Scientist: The target is an antibiotic biosynthesis monooxygenase family protein from Desulfobacteraceae: MPVKVVIKRKFKNPDIPKISQMLVQARTNAMHEQGYISSETLRGCENPNEIVVLSMWEEKKDWDNFKDCSTRRELEAVFAEMLEAPAEAVVYRMGMGAP

The starting nanobody, numbered sequentially along its chain, is: EVQLQASGGGLVQAGGSLRLSCAASGRTGNYPIMAWFRQAPGKEREFVTAINFLVGIASYTDSVKGRFTISRDNAKNTVYLEMNSLKPEDTAVYYCATTEIFSLSVELLGRVPYYWGQGTQVTVSS

A model of the two together, with the target as the first chain:
Amino acid sequence: MPVKVVIKRKFKNPDIPKISQMLVQARTNAMHEQGYISSETLRGCENPNEIVVLSMWEEKKDWDNFKDCSTRRELEAVFAEMLEAPAEAVVYRMGMGAP
Amino acid sequence: EVQLQASGGGLVQAGGSLRLSCAASGRTGNYPIMAWFRQAPGKEREFVTAINFLVGIASYTDSVKGRFTISRDNAKNTVYLEMNSLKPEDTAVYYCATTEIFSLSVELLGRVPYYWGQGTQVTVSS
């Protein structure tokens, strides 16, 4: 069952070139993982320091494996130095299940 | 595709110094890391050092700390490995390599997949 993961990050001081480079790197790391399908980066219209990444994975367990892997943790530590608060991540199933 | 060319190997006496270079060409914009590995006869390739361009941090395996220095010339898209206080156990074919996967720790830098350049022989005589 595919899932969509929504990660919201609010940056202290937008260094857009570096943020863009780090987001490309996060996507690249994810692309090497089992079950990665796609991702999309969104920037807030009202708060341009707020950046949302939407990623899609074949199964929730594929995201859970990547979420906890050591290479992701090392990159997320670099993000953390740039954020006002910890990143917010929410996982959604694709479509509606049986009643 | 990225292409890597390592050069600067040779024969040197123990205690001596050598400088290796690795020139990158082709599609280099998406590779945050340049690394050096070495392979002695009959042994597996082992991680030596890397520089992570995204954060500007160099990492070294314990056996070379304080003796080897990695650096980058951004203008020439080239990395260098300055090897000092060379020992016979440093004798190996040295390979430069690059990876798309972000990592910082020596443990992870040694395990992520790399694109490999041609090797250059370093021989340290006693």

Colleague: Every structure and binding outcome here is computed rather than measured.

Scientist: The first step is Ser103→Ala + Val112→Ala in the nanobody's CDR3. Both graze the target's Thr71, and Ser103 also brushes Glu74. What happens?

Colleague: The pair is expected to help and becomes the template, our running best. Ala103 brushes Glu74, while Ala112 makes no lasting contact. Such faint contacts don't explain the gain.

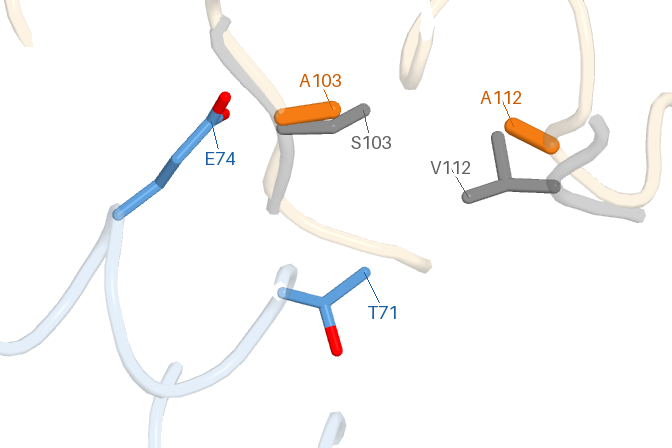
Ser103→Ala + Val112→Ala near target Thr71 and Glu74, with old side chains gray, new ones orange and target residues blue. Dashes in these pictures mark polar contacts in a single prediction; a bond that most other predictions lack is treated as absent in the text.

Scientist: What about Pro32→Val in CDR1, where proline rests against the target's Gln25?

Colleague: That is expected to hurt. Valine still meets Gln25, but binder Leu54 loses its backbone hydrogen bond to target Lys18, and binder Glu100 lets go of target His32. The cost may be indirect.

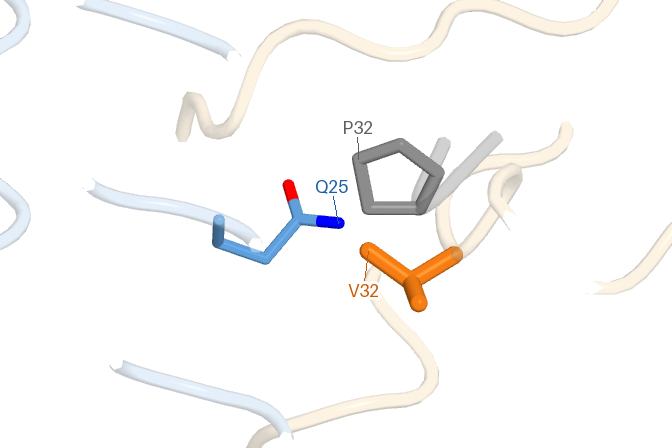
Pro32→Val beside target Gln25.

Scientist: And Leu104→Phe + Leu108→Gly in CDR3? Leu104's backbone hydrogen-bonds to target Glu74, and Leu108 lies against Ser70, Thr71 and Glu74.

Colleague: Together they are expected to hurt. Phe104 keeps the bond and leans on Glu74, but Gly108 only skims its patch, and binder Glu100 loses its hydrogen bonds to Gln25 and His32. Removing a side chain may leave the loop less supported.

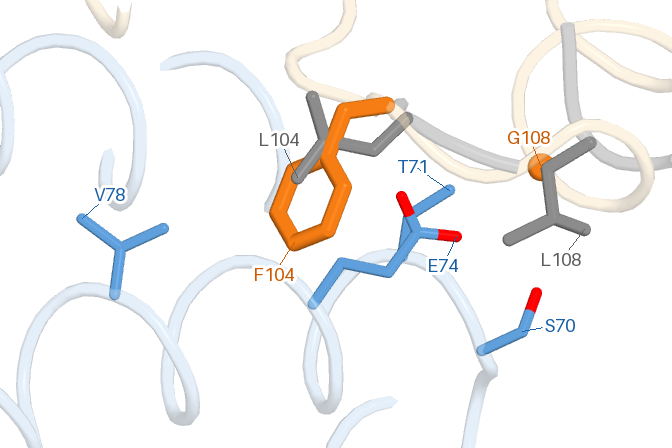
Leu104→Phe + Leu108→Gly with target Ser70, Thr71, Glu74 and Val78.

Scientist: Next is Leu54→Tyr + Leu104→Trp. Leu54, in CDR2, nestles against target Gln21, Met22 and Gln25 and bonds to Lys18; Leu104 has its backbone bond to Glu74.

Colleague: This is expected to hurt badly, and no reliable binding pose emerges. Either bulky ring might be hard to accommodate.

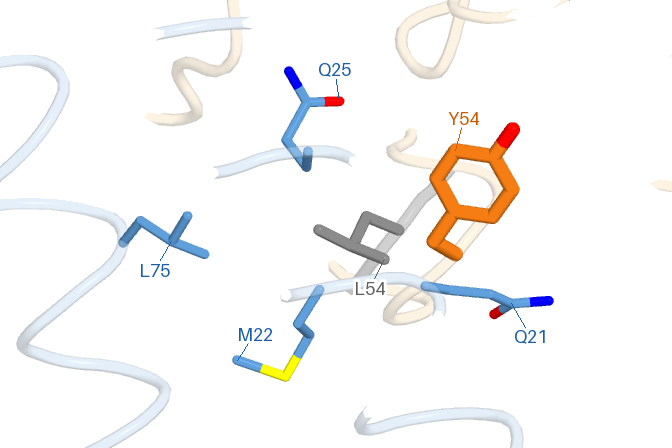
Leu54→Tyr with target Gln21, Met22, Gln25 and Leu75.

Scientist: Does Gly110→Ala matter? That CDR3 glycine has no stable contact with the target.

Colleague: It is expected to make little difference, so the template stands. Alanine also stays clear, and the loop apparently tolerates its methyl group.

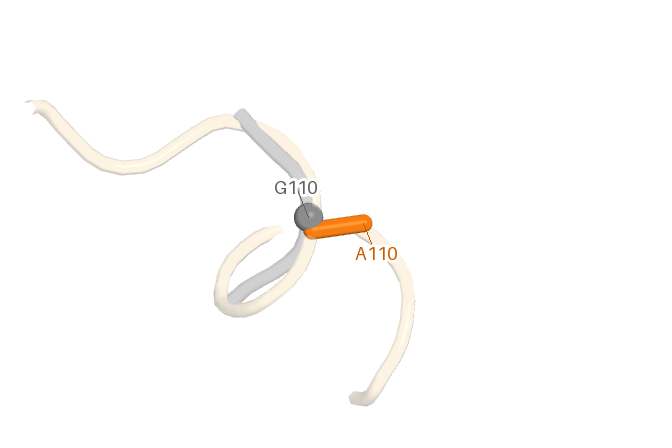
Gly110→Ala, with no target residue near enough to draw.

Scientist: How about Phe102→Ile + Leu104→Trp? Phe102, in CDR3, presses on target Gln25, Glu74, Leu75 and Val78, with a backbone hydrogen bond to Asn29. Leu104's backbone holds Glu74.

Colleague: Expect it to hurt severely; the complex has no trustworthy pose. Isoleucine may not fill the ring's space between the helices, though Trp104 could also be responsible.

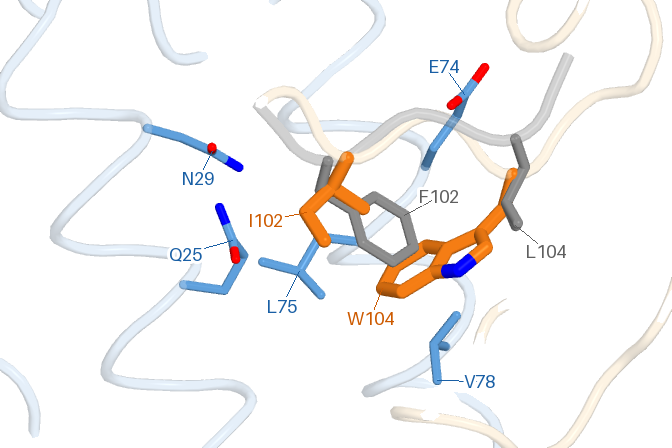
Phe102→Ile + Leu104→Trp with target Gln25, Asn29, Glu74, Leu75 and Val78.

Scientist: Take Leu108→Thr, where leucine covers target Ser70, Thr71 and Glu74.

Colleague: This mutation is expected to help and joins the template. Threonine keeps all three contacts and adds a hydrogen bond to Glu74. Its hydroxyl probably suits this polar patch better than a purely hydrocarbon side chain.

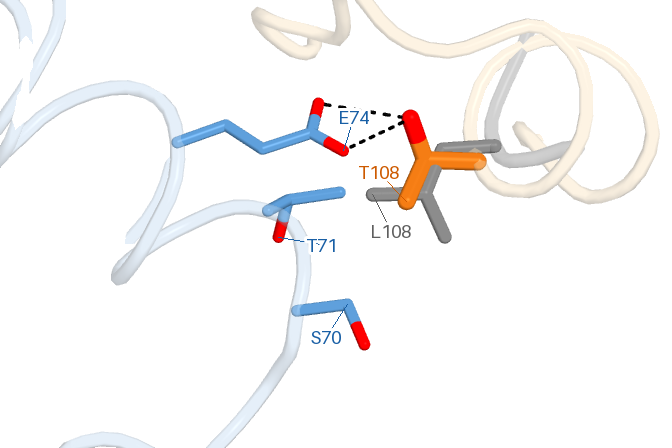
Leu108→Thr against target Ser70, Thr71 and Glu74.

Scientist: And Pro32→Tyr + Glu100→Gly? Pro32 touches target Gln25. Glu100, in CDR3, bonds to Gln25 through its backbone, and both rests on and hydrogen-bonds to target His32.

Colleague: The combination is expected to hurt. Tyr32 reaches Gln21 as well as Gln25, but Gly100 keeps only the backbone bond. Binder Leu54 also loses Lys18 and Gln25. New contacts from binder Asn30 and Pro113 apparently don't compensate.

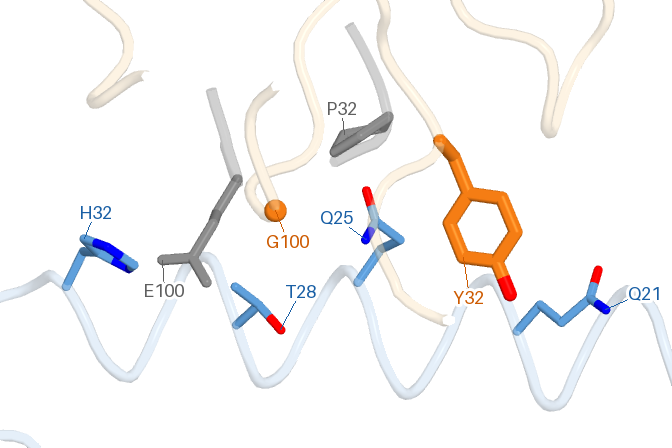
Pro32→Tyr + Glu100→Gly with target Gln21, Gln25, Thr28 and His32.

Scientist: What of Pro32→Val + Ala112→Ile? Proline sits on target Gln25, and alanine has no regular partner.

Colleague: They are expected to help, and both enter the template. Val32 keeps Gln25 and Ile112 grazes Thr71. Binder Thr108 gains a hydrogen bond to Ser70, though Ile101 leaves target Asn29. Val32 alone was unfavorable earlier, so its effect may depend on Ile112 or Thr108.

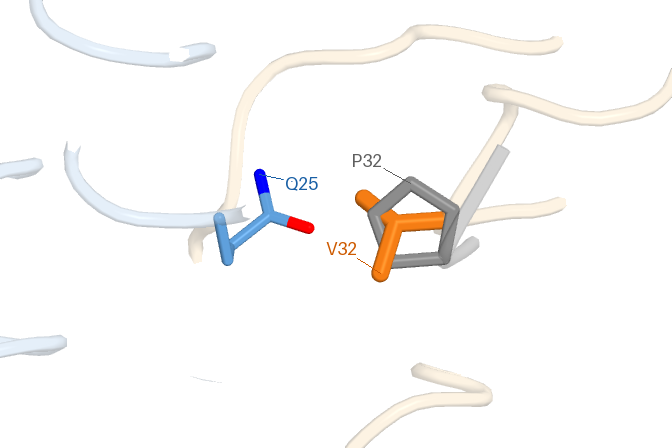
Pro32→Val next to target Gln25.

Scientist: Now Val55→Ile + Ala103→Val. Val55, in CDR2, contacts target Val78, while Ala103 skims Thr71 and Glu74.

Colleague: That is expected to hurt a great deal. Ile55 keeps Val78 and Val103 settles on Thr71, but other binder contacts vanish: Ile101 with Thr71, Phe102 with Val78, and Thr108's packing on Ser70. The added bulk may displace these neighbors.

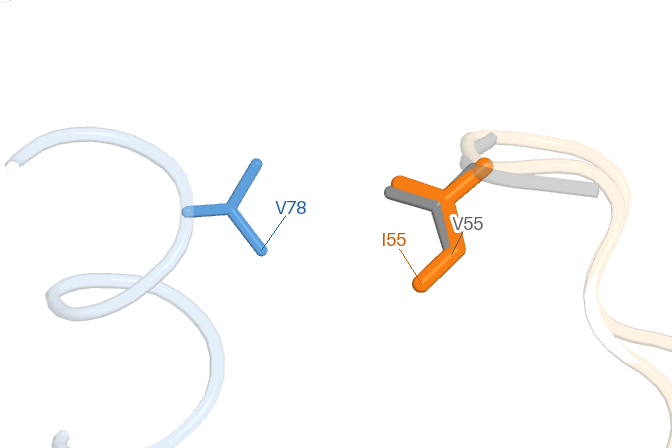
Val55→Ile beside target Val78.

Scientist: Consider Leu54→Ile + Phe102→Asp. Leu54 holds target Lys18, Gln21, Met22 and Gln25; Phe102 spans Gln25, Asn29, Glu74, Leu75 and Val78.

Colleague: The pair is expected to hurt greatly, leaving no dependable pose. A carboxylate near hydrophobic Leu75 and Val78 and acidic Glu74 is plausibly costly, but Ile54 may contribute.

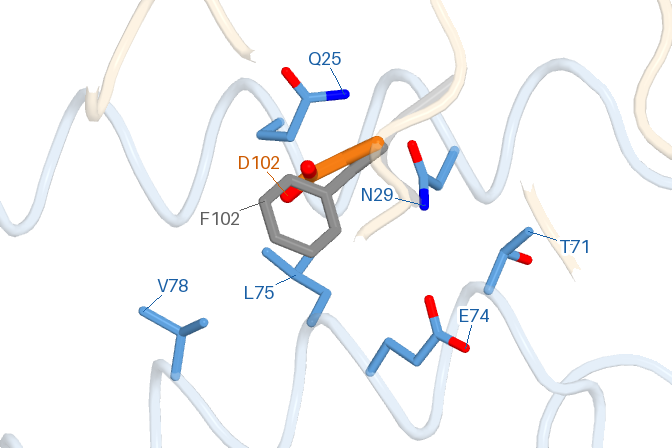
Phe102→Asp, laid onto the template's pose, with target Gln25, Asn29, Thr71, Glu74, Leu75 and Val78.

Scientist: And Leu54→Tyr + Phe102→Ile, replacing the same two residues with those same contacts?

Colleague: Also expected to hurt heavily, with the binding pose uncertain. Both remain largely hydrophobic, which suggests that shape matters at one or both sites.

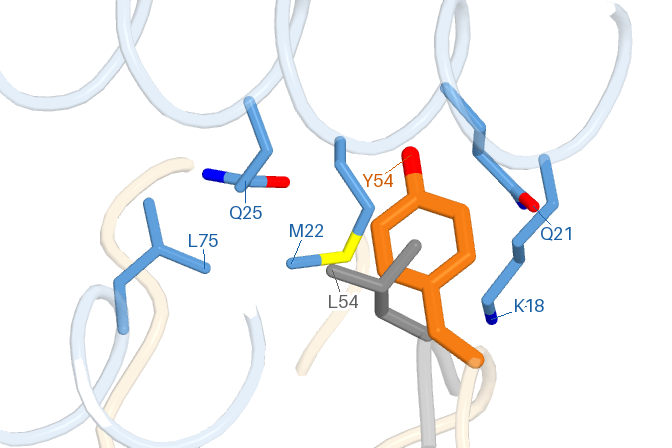
Leu54→Tyr, laid onto the template's pose, with target Lys18, Gln21, Met22, Gln25 and Leu75.

Scientist: What about Leu54→Val + Thr108→Val? Leu54 has its patch around target Met22. Thr108 lies on Ser70, Thr71 and Glu74, hydrogen-bonding to the serine and glutamate.

Colleague: These are expected to hurt substantially. Val54 retains Lys18 and Gln21 but loses Met22 and Gln25, probably being too short. Val108, lacking a hydroxyl, loses both hydrogen bonds, along with the Thr71 contact.

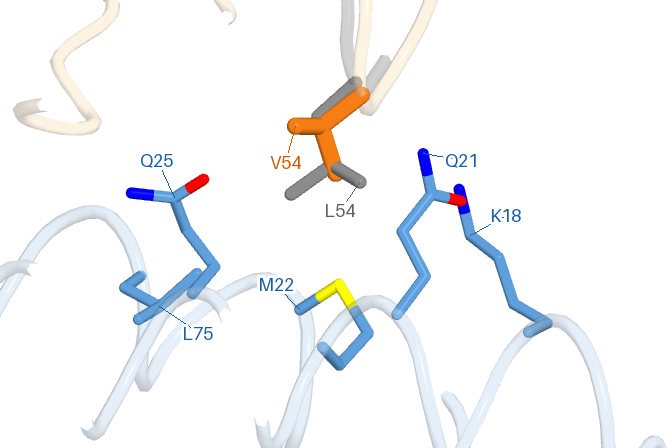
Leu54→Val with target Lys18, Gln21, Met22, Gln25 and Leu75.

Scientist: Suppose those two, starting from the same contacts, change as Leu54→Arg + Thr108→Asn?

Colleague: That is expected to hurt, though less than the valines. Asn108 preserves threonine's contacts, and binder Arg111 gains a bond to Ser70. Arg54 touches Met22 and hydrogen-bonds to Gln25 but gives up Lys18 and Gln21, while binder Ile101 loses Thr71. Arginine seems the likelier cause.

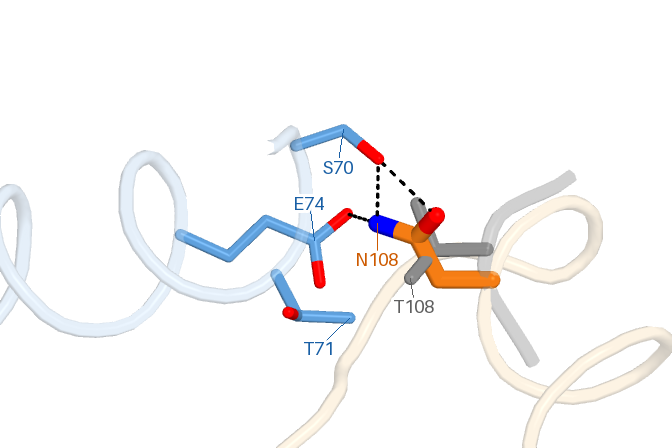
Thr108→Asn against target Ser70, Thr71 and Glu74.

Scientist: And Asn30→Gly + Thr99→Ser, in CDR1 and CDR3? Neither residue touches the target consistently.

Colleague: The expected effect is roughly neutral, so the template is kept. Both replacements stay off the target. Binder Arg111 bonds to Ser70, with no evident benefit.

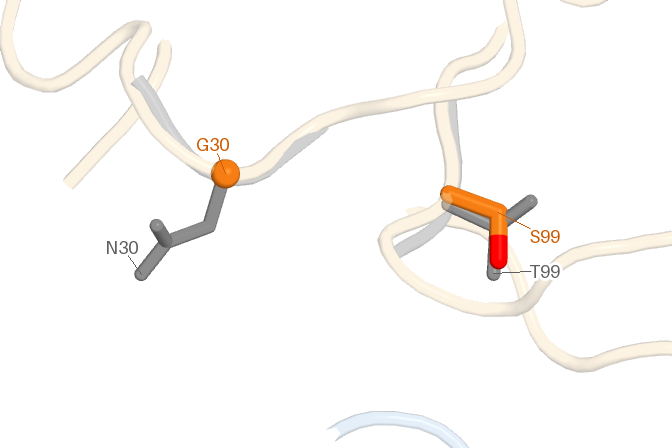
Asn30→Gly + Thr99→Ser, with no target residue close enough to show.

Scientist: Then Leu54→Val + Glu100→Thr? Leu54 engages target Lys18, Gln21, Met22 and Gln25. Glu100 now has its backbone bond to Gln25 and rests on His32.

Colleague: It is expected to hurt sharply. Val54 again misses Met22 and Gln25, while Thr100 merely brushes Gln25, Thr28, Asn29 and His32. Both shorter side chains probably loosen the hold on that helix.

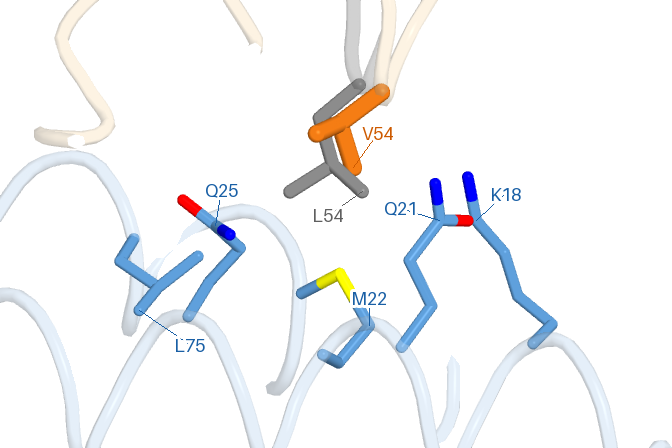
Leu54→Val among target Lys18, Gln21, Met22, Gln25 and Leu75.

Scientist: How does Glu100→Tyr + Thr108→Val fare? Glu100 meets target Gln25 and His32; Thr108 meets Ser70, Thr71 and Glu74.

Colleague: This step is expected to hurt considerably. Tyr100 keeps both partners and adds Thr28, but binder Ile101 loses His32, and Val108 only leans on Glu74. The missing hydroxyl at 108 may matter, as may crowding by the tyrosine.

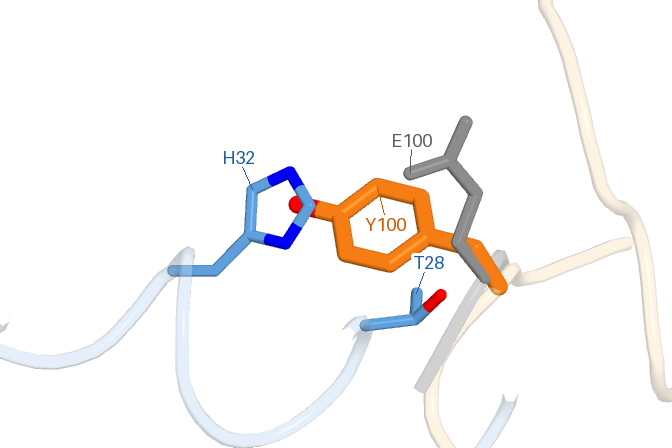
Glu100→Tyr with target Thr28 and His32.

Scientist: Which design comes out best?

Colleague: The template carrying Pro32→Val + Ser103→Ala + Leu108→Thr + Val112→Ile, predicted to bind far better than the start and with a confident interface: EVQLQASGGGLVQAGGSLRLSCAASGRTGNYVIMAWFRQAPGKEREFVTAINFLVGIASYTDSVKGRFTISRDNAKNTVYLEMNSLKPEDTAVYYCATTEIFALSVETLGRIPYYWGQGTQVTVSS

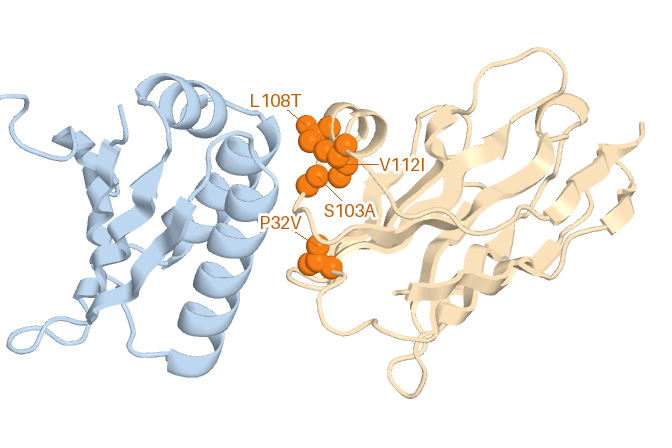
The final complex, target pale blue and binder pale orange, with side chains that differ from the start as orange spheres.

Scientist: So what does this target want from a binder?

Colleague: The predictions favor hydrophobic packing on its helices, bordered by hydrogen bonds. They keep aromatic Phe102 spanning target Gln25, Glu74, Leu75 and Val78, and Leu54, with its particular reach and shape, against Gln21, Met22 and Gln25. Binder Val32 covers Gln25, Val55 covers Val78, and Glu100 and Ile101 meet target His32.

Target Glu74 takes hydrogen bonds from the backbone of binder Leu104, from Ser105 and from Thr108. A small polar side chain at 108, able to bond to Ser70 too, has the clearest support, since threonine was introduced alone.

The predictions disfavor replacing Leu54, Glu100 or Phe102, putting rings at 104, enlarging 55 and 103 together, and using glycine or valine at 108. Those warnings all come from paired mutations, so each position's share remains uncertain.